A binder at this site had to cover greasy side chains on a short helix and, right beside them, meet a stretch of strand that mixes tyrosines with small polar residues and an acid. The target was DNA-directed RNA polymerase subunit Rpo5 from a Candidatus Aenigmatarchaeota archaeon, possibly just one domain of it, and the binder was a 117-residue nanobody.

Target sequence: MPKAKEKDEEKKQVDIFGSGLVPKHEIMSGDEKASLLEILNISHRQLPRIKEDDPVVKVLGAKKGDVLRITRRSPIGTDSYYYRVVV

Starting nanobody: QVQLVESGGGLVQSGDSLRLSCTASGRKIDFMDMGWYRQAPGKRRELVADITAPGSTNYADSVKGRFTISRDNTKDTVYLQMNSLKPEDTAVYYCNANNNVLEENYWGKGTQVTVSS

Structure prediction before any mutation:
């Protein structure tokens, strides 16, 4: 049987994303993360942060050091990308 | 620090076309949302068009079908192609850049577009 923790995390993810109130979060691959930092000539410490205990981080299974790409709908209806590093 | 420099404005007649350019220096625009705003005398600055880093576009209703925004990340430049210009399009046009990675916002100094009848 799957653990209750896994079911609860899956249920939270569906509720969070299904409501349309929480934007899509994706874990960037190591190559995507490296490209982001390199193109902008920054270190991961310059990225805005999200805490490891955040419900979205838990649902995604993201770990400290991972960079999340967040797709948000702007007030004018266009999608844009935002980034957070898990701490 | 990012500097945005607009060019391509001028005086034209109704029905003419103009192409505005906005070139960024100091940082690559690859992860920035870019936009064009305009302000006519006595009016609020209003959005004309924007283009997100992944390439999604949006337009004010007043310019849909006439204006096209595009970007060239290799030149760190965003463009506004303005066709079928009307006197109502007369304004100072400003370039805006949002760096969503560092959560910073930058504005250009603007370029005047004047459309005579």
């Amino acid at each position: 049987m799957p653990k209750a923790k896994e079911k609860d995390e899956e249920k939270k993810q569906v509720d969070i994303f299904g409501s349309g109130l929480v934007p899509k979060h994706e874990i960037m691959s190591g190559d995507e993360k490296a490209s982001l930092l390199e193109i902008l000539n920054i270190s991961h410490r310059q990225l805005p942060r999200i805490k490891e205990d955040d419900p979205v981080v838990k649902v995604l299974g993201a770990k400290k050091g991972d960079v999340l790409r967040i797709t948000r709908r702007s007030p004018i209806g266009t999608d844009s990308y935002y980034y957070r590093v898990v701490v | 620090q990012v500097q945005l420099v607009e060019s391509g404005g001028g005086l034209v007649q109704s029905g003419d076309s103009l192409r505005l350019s906005c070139t960024a220096s100091g940082r690559k625009i690859d992860f920035m949302d870019m936009g064009w705003y305009r302000q006519a005398p006595g009016k609020r600055r209003e959005l004309v068009a924007d283009i997100t880093a992944p390439g999604s576009t949006n337009y004010a209703d007043s310019v849909k079908g006439r204006f096209t925004i595009s970007r060239d990340n290799t030149k760190d430049t965003v463009y506004l192609q303005m066709n079928s210009l009307k006197p109502e399009d007369t304004a100072v046009y400003y370039c805006n850049a949002n760096n969503n990675v560092l959560e910073e916002n930058y504005w250009g100094k603007g370029t005047q577009v004047t459309v005579s009848s």

Residues are numbered sequentially along each chain, with no antibody scheme. Every structure and every gain, loss or tie described here was computed, not measured.

In the starting model, the binder's F31 (CDR1) and V101 (CDR3) lay against target L36, L40 and Y83, with F31 also reaching target I39. CDR2 ran along target I76 to Y81. Each step changed the incumbent, the best design up to that point, and was judged against it.

## Step 1: V101F

The predicted effect of V101F was strongly negative. The CDR3 valine had rested against target L36, L40 and Y83, whereas the phenylalanine variant could not be placed reliably on the target. An aromatic ring is chemically reasonable for such neighbours, and the old contacts did not explain the loss.

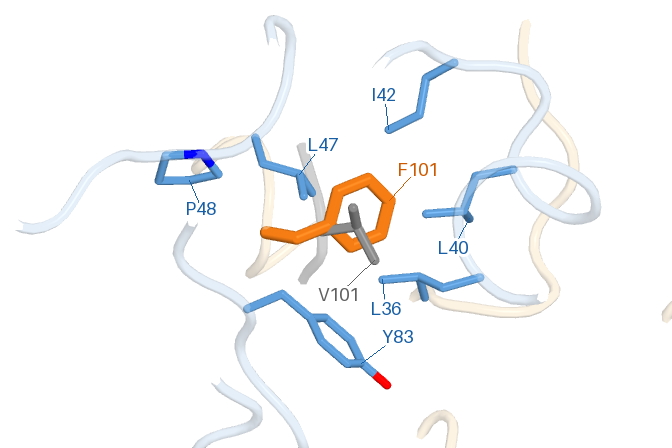
V101F near target L36, L40 and Y83, with the old side chain in gray, the new one in orange and target residues in blue. The close-ups each come from a single predicted structure, whose polar contacts are dashed; only those that persist from model to model count as bonds in the text.

## Step 2: V101Q

V101Q was also predicted to be very harmful, and no dependable complex emerged. Glutamine brought a polar amide to the spot where valine had met target L36, L40 and Y83. Those side chains probably offered too little hydrogen bonding to repay its loss of water.

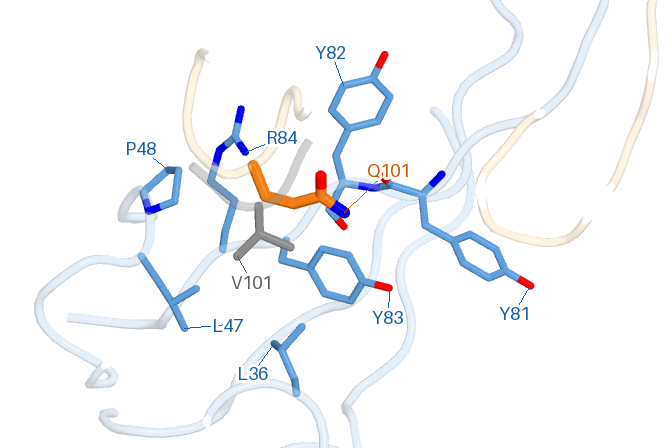
V101Q laid onto the earlier design's pose, near target L36, L47, P48 and Y83.

## Step 3: V101I

For V101I, the predicted effect was again sharply negative. Isoleucine keeps valine's branched, nonpolar character and adds just one carbon, yet the binder's placement became uncertain. Hydrophobicity alone was apparently not enough beside target L36, L40 and Y83.

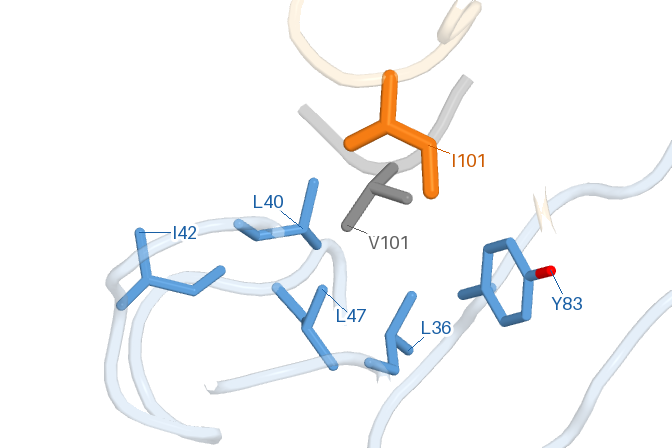
V101I with target L36, L40, I42, L47 and Y83.

## Step 4: S56R and N100I

Together, S56R in CDR2 and N100I in CDR3 were predicted to do great harm. The serine had only grazed target T78 and D79, and the asparagine had leaned on target Y82. Arginine might in principle pair with that aspartate and isoleucine with the tyrosine, but no trustworthy model formed. Neither change could be blamed separately.

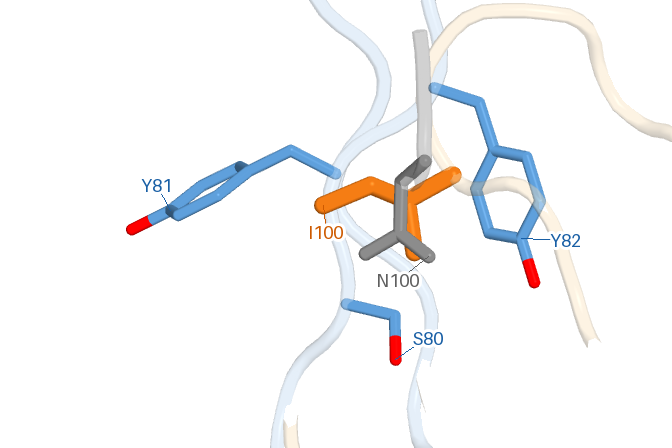
N100I beside target S80, Y81 and Y82.

## Step 5: S56G

S56G was predicted to be helpful, and it entered the incumbent. Where serine had brushed target T78 and D79, glycine kept just a faint touch on T78. Elsewhere, the binder's L102 lost contact with target I42. Glycine may have let CDR2 relax in this particular design, but the contacts showed no clear source for the gain.

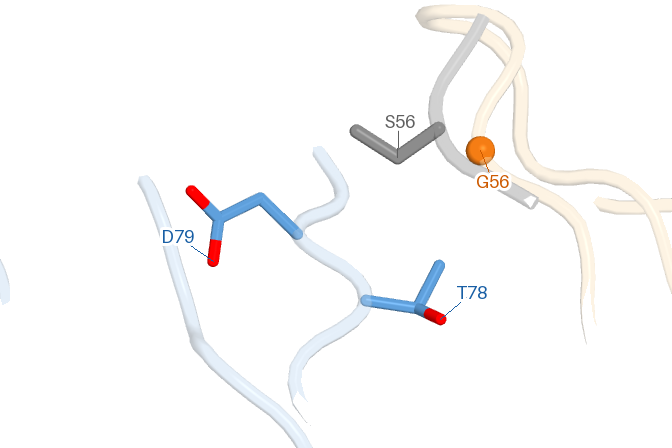
S56G next to target T78 and D79.

## Step 6: N58Y

N58Y had a positive predicted effect and was carried forward. In the incumbent, this CDR2 asparagine sat against target I76, and tyrosine kept the same partner. A broad ring plausibly covers an isoleucine better than a small amide does. The gain came even though the binder's T52 and P54 drew away from target S80 and its N100 lost a hydrogen bond to that serine.

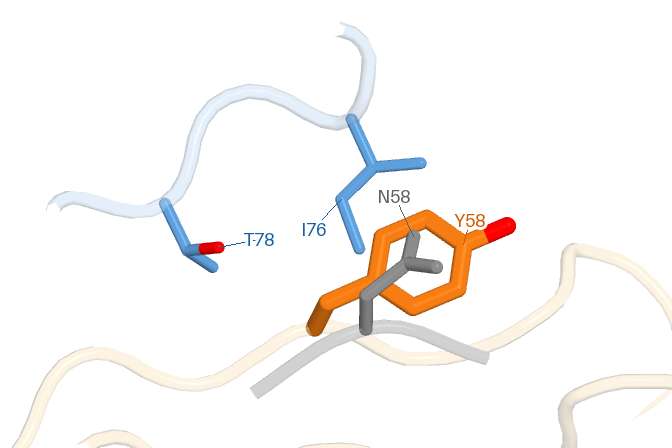
N58Y with target I76 and T78.

## Step 7: P54N and N100S

The pair P54N and N100S was predicted to be highly harmful. The CDR2 proline had lain against target Y81 and the CDR3 asparagine against target Y82, and with both replaced the model found no settled arrangement. Losing proline's rigidity could have loosened its loop, though the two changes were not separated.

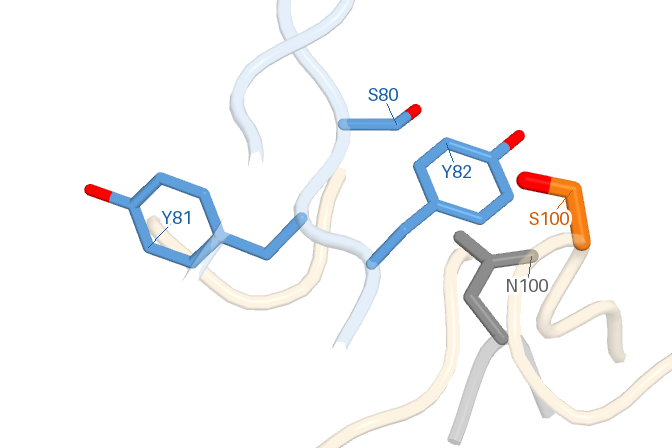
N100S laid onto the earlier design's pose, near target S80, Y81 and Y82.

## Step 8: G56S and V101F

Combining G56S with V101F gave a positive predicted effect, and both joined the incumbent. The restored serine now sat against target T78 and D79 and hydrogen-bonded to the D79 backbone. Phenylalanine gave up valine's contact with target L36, kept L40 and Y83, and extended to L47, P48 and Y82.

The binder's T52 and P54 returned to target S80, and its L102 reached target L40. Meanwhile, binder D33 lost its hydrogen bond to target S80, and binder T52 left target T78.

The credit could not be divided between the two changes. However, this sequence differed from the poorly ranked one in step 1 only by Y58. The value of F101 therefore seemed to depend on the rest of the interface, perhaps because Y58 steadied an arrangement in which the ring fitted.

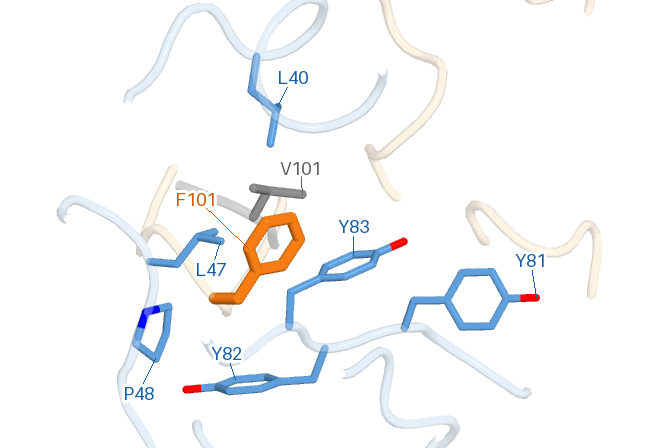
V101F with the old binder laid onto the new pose, among target L40, L47, P48, Y82 and Y83.

## Step 9: S56R and F101I

A large negative effect was predicted for S56R with F101I, and the complex was no longer well defined. The pair removed both the serine that bonded to the target's D79 backbone and the ring that spanned target L40, L47, P48, Y82 and Y83. Isoleucine had already fared badly alone in step 3, while arginine had been tried only alongside another change.

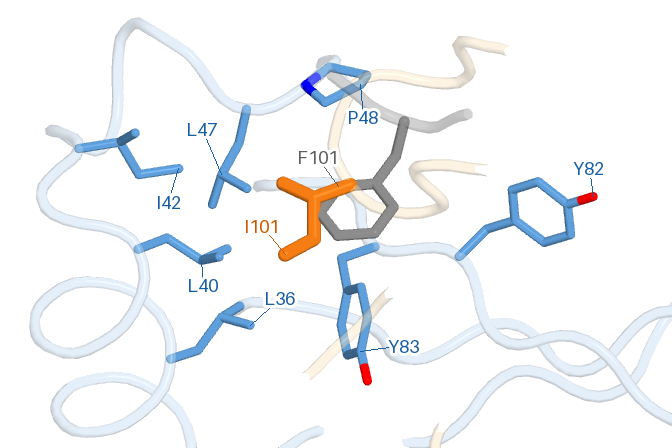
F101I among target L40, L47, P48, Y82 and Y83.

## Step 10: F31K and L102Y

F31K with L102Y was predicted to be severely harmful, leaving no credible placement. The CDR1 phenylalanine had covered target L36, I39, L40 and Y83, and the CDR3 leucine had touched target L40 and I42. A charged lysine would be expected to suit that oily patch poorly, but the bulkier tyrosine could also have contributed.

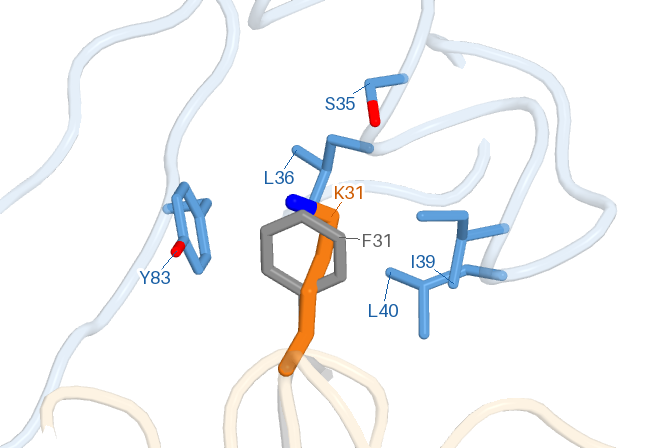
F31K laid onto the earlier design's pose, near target L36, I39, L40 and Y83.

## Step 11: D33E

The predicted effect of D33E was strongly negative. In CDR1, aspartate and glutamate each made only glancing contact with target S80, so the contacts did not account for the drop. Since the charge was unchanged, the extra length may have been hard to accommodate.

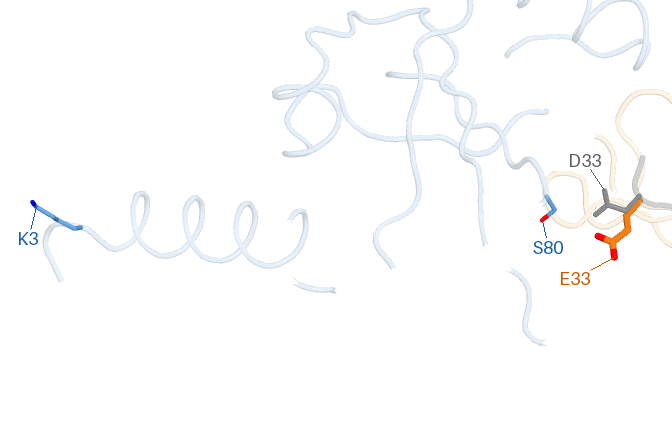
D33E with target K3 and S80.

## Step 12: D50T

D50T was predicted to help and became part of the incumbent. By this point the CDR2 aspartate had no steady partner on the target, while threonine lightly touched target I76 and T78. With so little new contact, the benefit may have come from removing an unpaired charge beside a nonpolar residue.

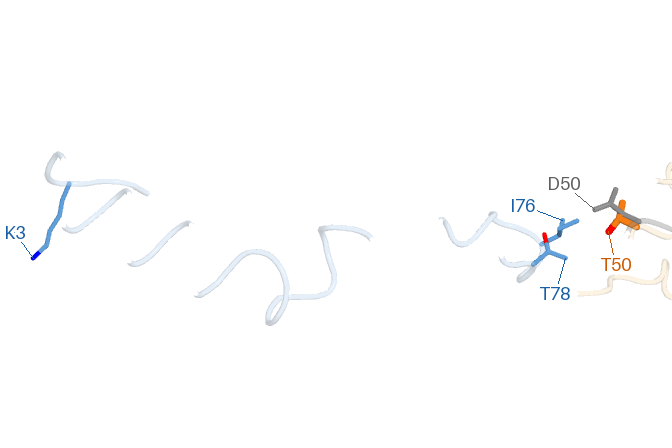
D50T with target K3, I76 and T78.

## Step 13: P54S

On its own, P54S had a negative predicted effect. Proline had lain against target S80 and Y81. Serine kept Y81 and added a hydrogen bond to the target's D79 backbone, but the S80 contact went, and the binder's S56 no longer rested against D79. The new bond apparently did not make up for the fit and stiffness of the proline ring.

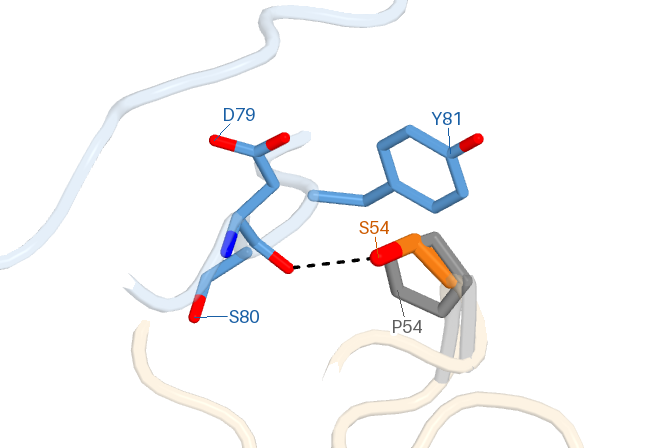
P54S beside target D79, S80 and Y81.

## Step 14: F31Y and F101M

Making F31Y and F101M together was predicted to be very harmful. Tyrosine retained target L36, I39 and Y83 but lost L40. Methionine kept target L40, L47 and Y83 and picked up L36, while giving up P48 and Y82. The binder's L102 also left target L40, and its N100 gained a hydrogen bond to the target's Y81 backbone. Poorer coverage around L40 and P48 was a plausible cause, though it could not be assigned to either change.

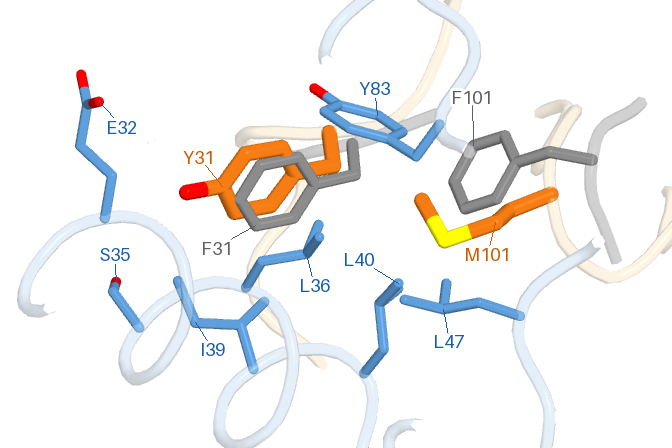
F101M and F31Y with target L36, I39, L40, L47 and Y83.

## Step 15: R27E

R27E was predicted to be harmful. The CDR1 arginine had by now only skimmed target L40, whereas glutamate met target I39 and formed a salt bridge with target R45.

Other contacts shifted too. Binder F31, P54 and F101 gained target E32, D79 and L36, respectively. But binder D30 lost target I39, and both F31 and F101 lost target L40. The salt bridge may have come at the price of a better hydrophobic fit.

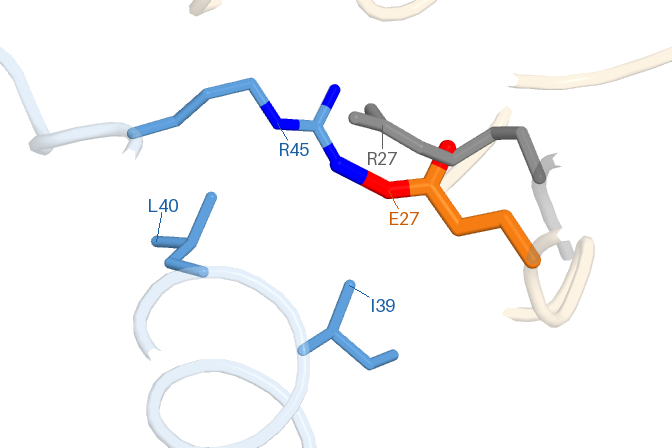
R27E with target I39, L40 and R45.

## Step 16: T52D

For T52D, the predicted effect was heavily negative, and the binder's position could not be determined with confidence. The CDR2 threonine had sat against target D79 and hydrogen-bonded to its backbone. Aspartate probably did badly because it lacked the hydroxyl and set one negative charge beside another.

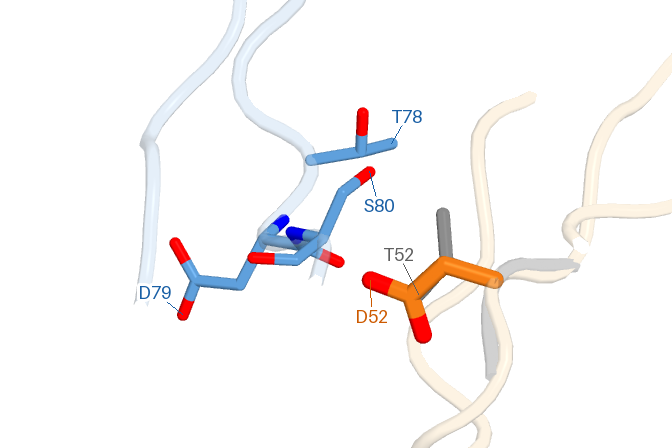
T52D laid onto the earlier design's pose, near target T78, D79 and S80.

## Step 17: N100A

N100A was predicted to be harmless but no better, so the incumbent kept asparagine. Alanine touched target Y82 just as asparagine had, which suggested that the amide was dispensable in this design.

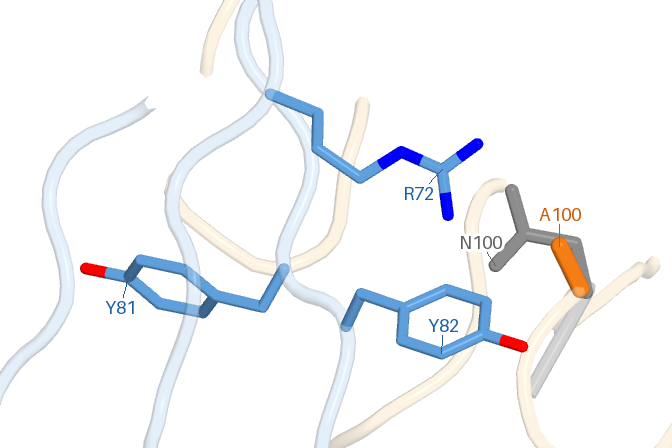
N100A with target R72, Y81 and Y82.

## Step 18: T52S and P54V

T52S paired with P54V had a negative predicted effect. Serine preserved the hydrogen bond to the target's D79 backbone, but its other contact moved from D79 to S80. Valine kept target Y81 and traded S80 for D79. The result was consistent with the cost of replacing proline in step 13, although the loss of threonine's methyl group may also have mattered.

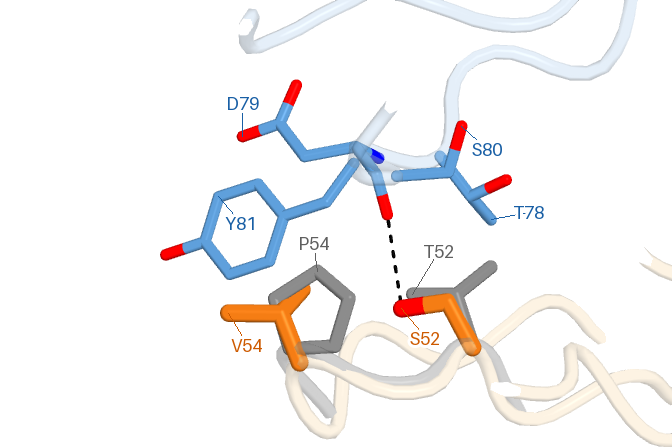
T52S and P54V along target T78, D79, S80 and Y81.

## Step 19: F31R

F31R was predicted to do major harm. The phenylalanine's contacts with target L36, I39, L40 and Y83 gave way to a model with no convincing interface. Made alone, this change supported the inference from step 10 that the patch is a poor home for a positive charge.

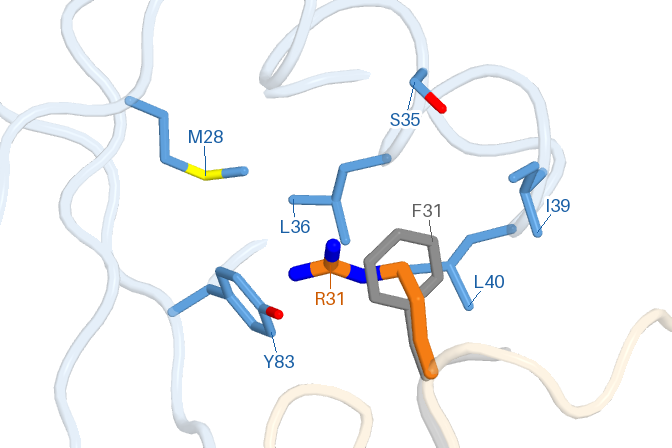
F31R laid onto the earlier design's pose, near target L36, I39, L40 and Y83.

## The resulting design

The best design overall was the incumbent from step 12, which differed from the start by D50T, N58Y and V101F. Position 56 had gone to glycine and back to serine. The design ranked far above the starting nanobody, and its interface was predicted with confidence.

Final nanobody: QVQLVESGGGLVQSGDSLRLSCTASGRKIDFMDMGWYRQAPGKRRELVATITAPGSTYYADSVKGRFTISRDNTKDTVYLQMNSLKPEDTAVYYCNANNNFLEENYWGKGTQVTVSS

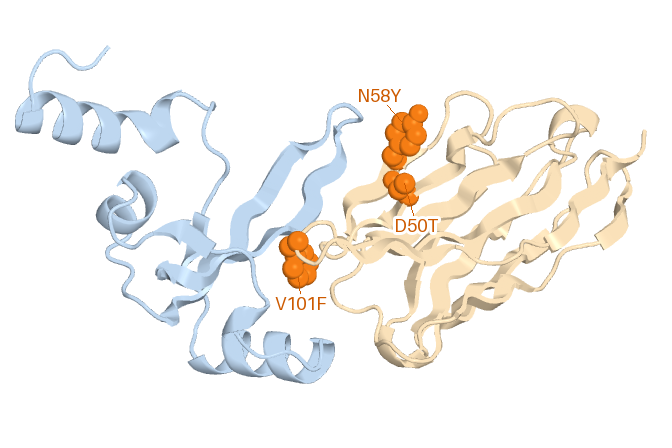
The whole final complex, with the target in pale blue, the binder in pale orange and the side chains that differ from the start as orange spheres.

## What the target wants from a binder

The predictions favored two phenylalanines on the target's hydrophobic surface. Binder F31 covered target L36, I39, L40 and Y83, and binder F101 covered target L40, L47, P48, Y82 and Y83, with binder L102 alongside at target L40 and I42. The ring at 101 was favored only in a design that also had Y58, which lay against target I76.

Along the target's strand, the predictions favored compact binder side chains. These were the hydroxyl-bearing T52 and S56, both bonded to the target's D79 backbone, the rigid P54 against target S80 and Y81, and an uncharged threonine at 50. Binder position 33 preferred the short aspartate, which hydrogen-bonded to target S80 in the final model. At binder position 100, asparagine and alanine served about equally.

The changes to avoid, by these predictions, were a positive charge at binder position 31, an acid at 27 or 52, a longer acid at 33, glutamine or isoleucine at 101, and replacement of P54. An added hydrogen bond or salt bridge was no guarantee of a gain when the surrounding fit suffered.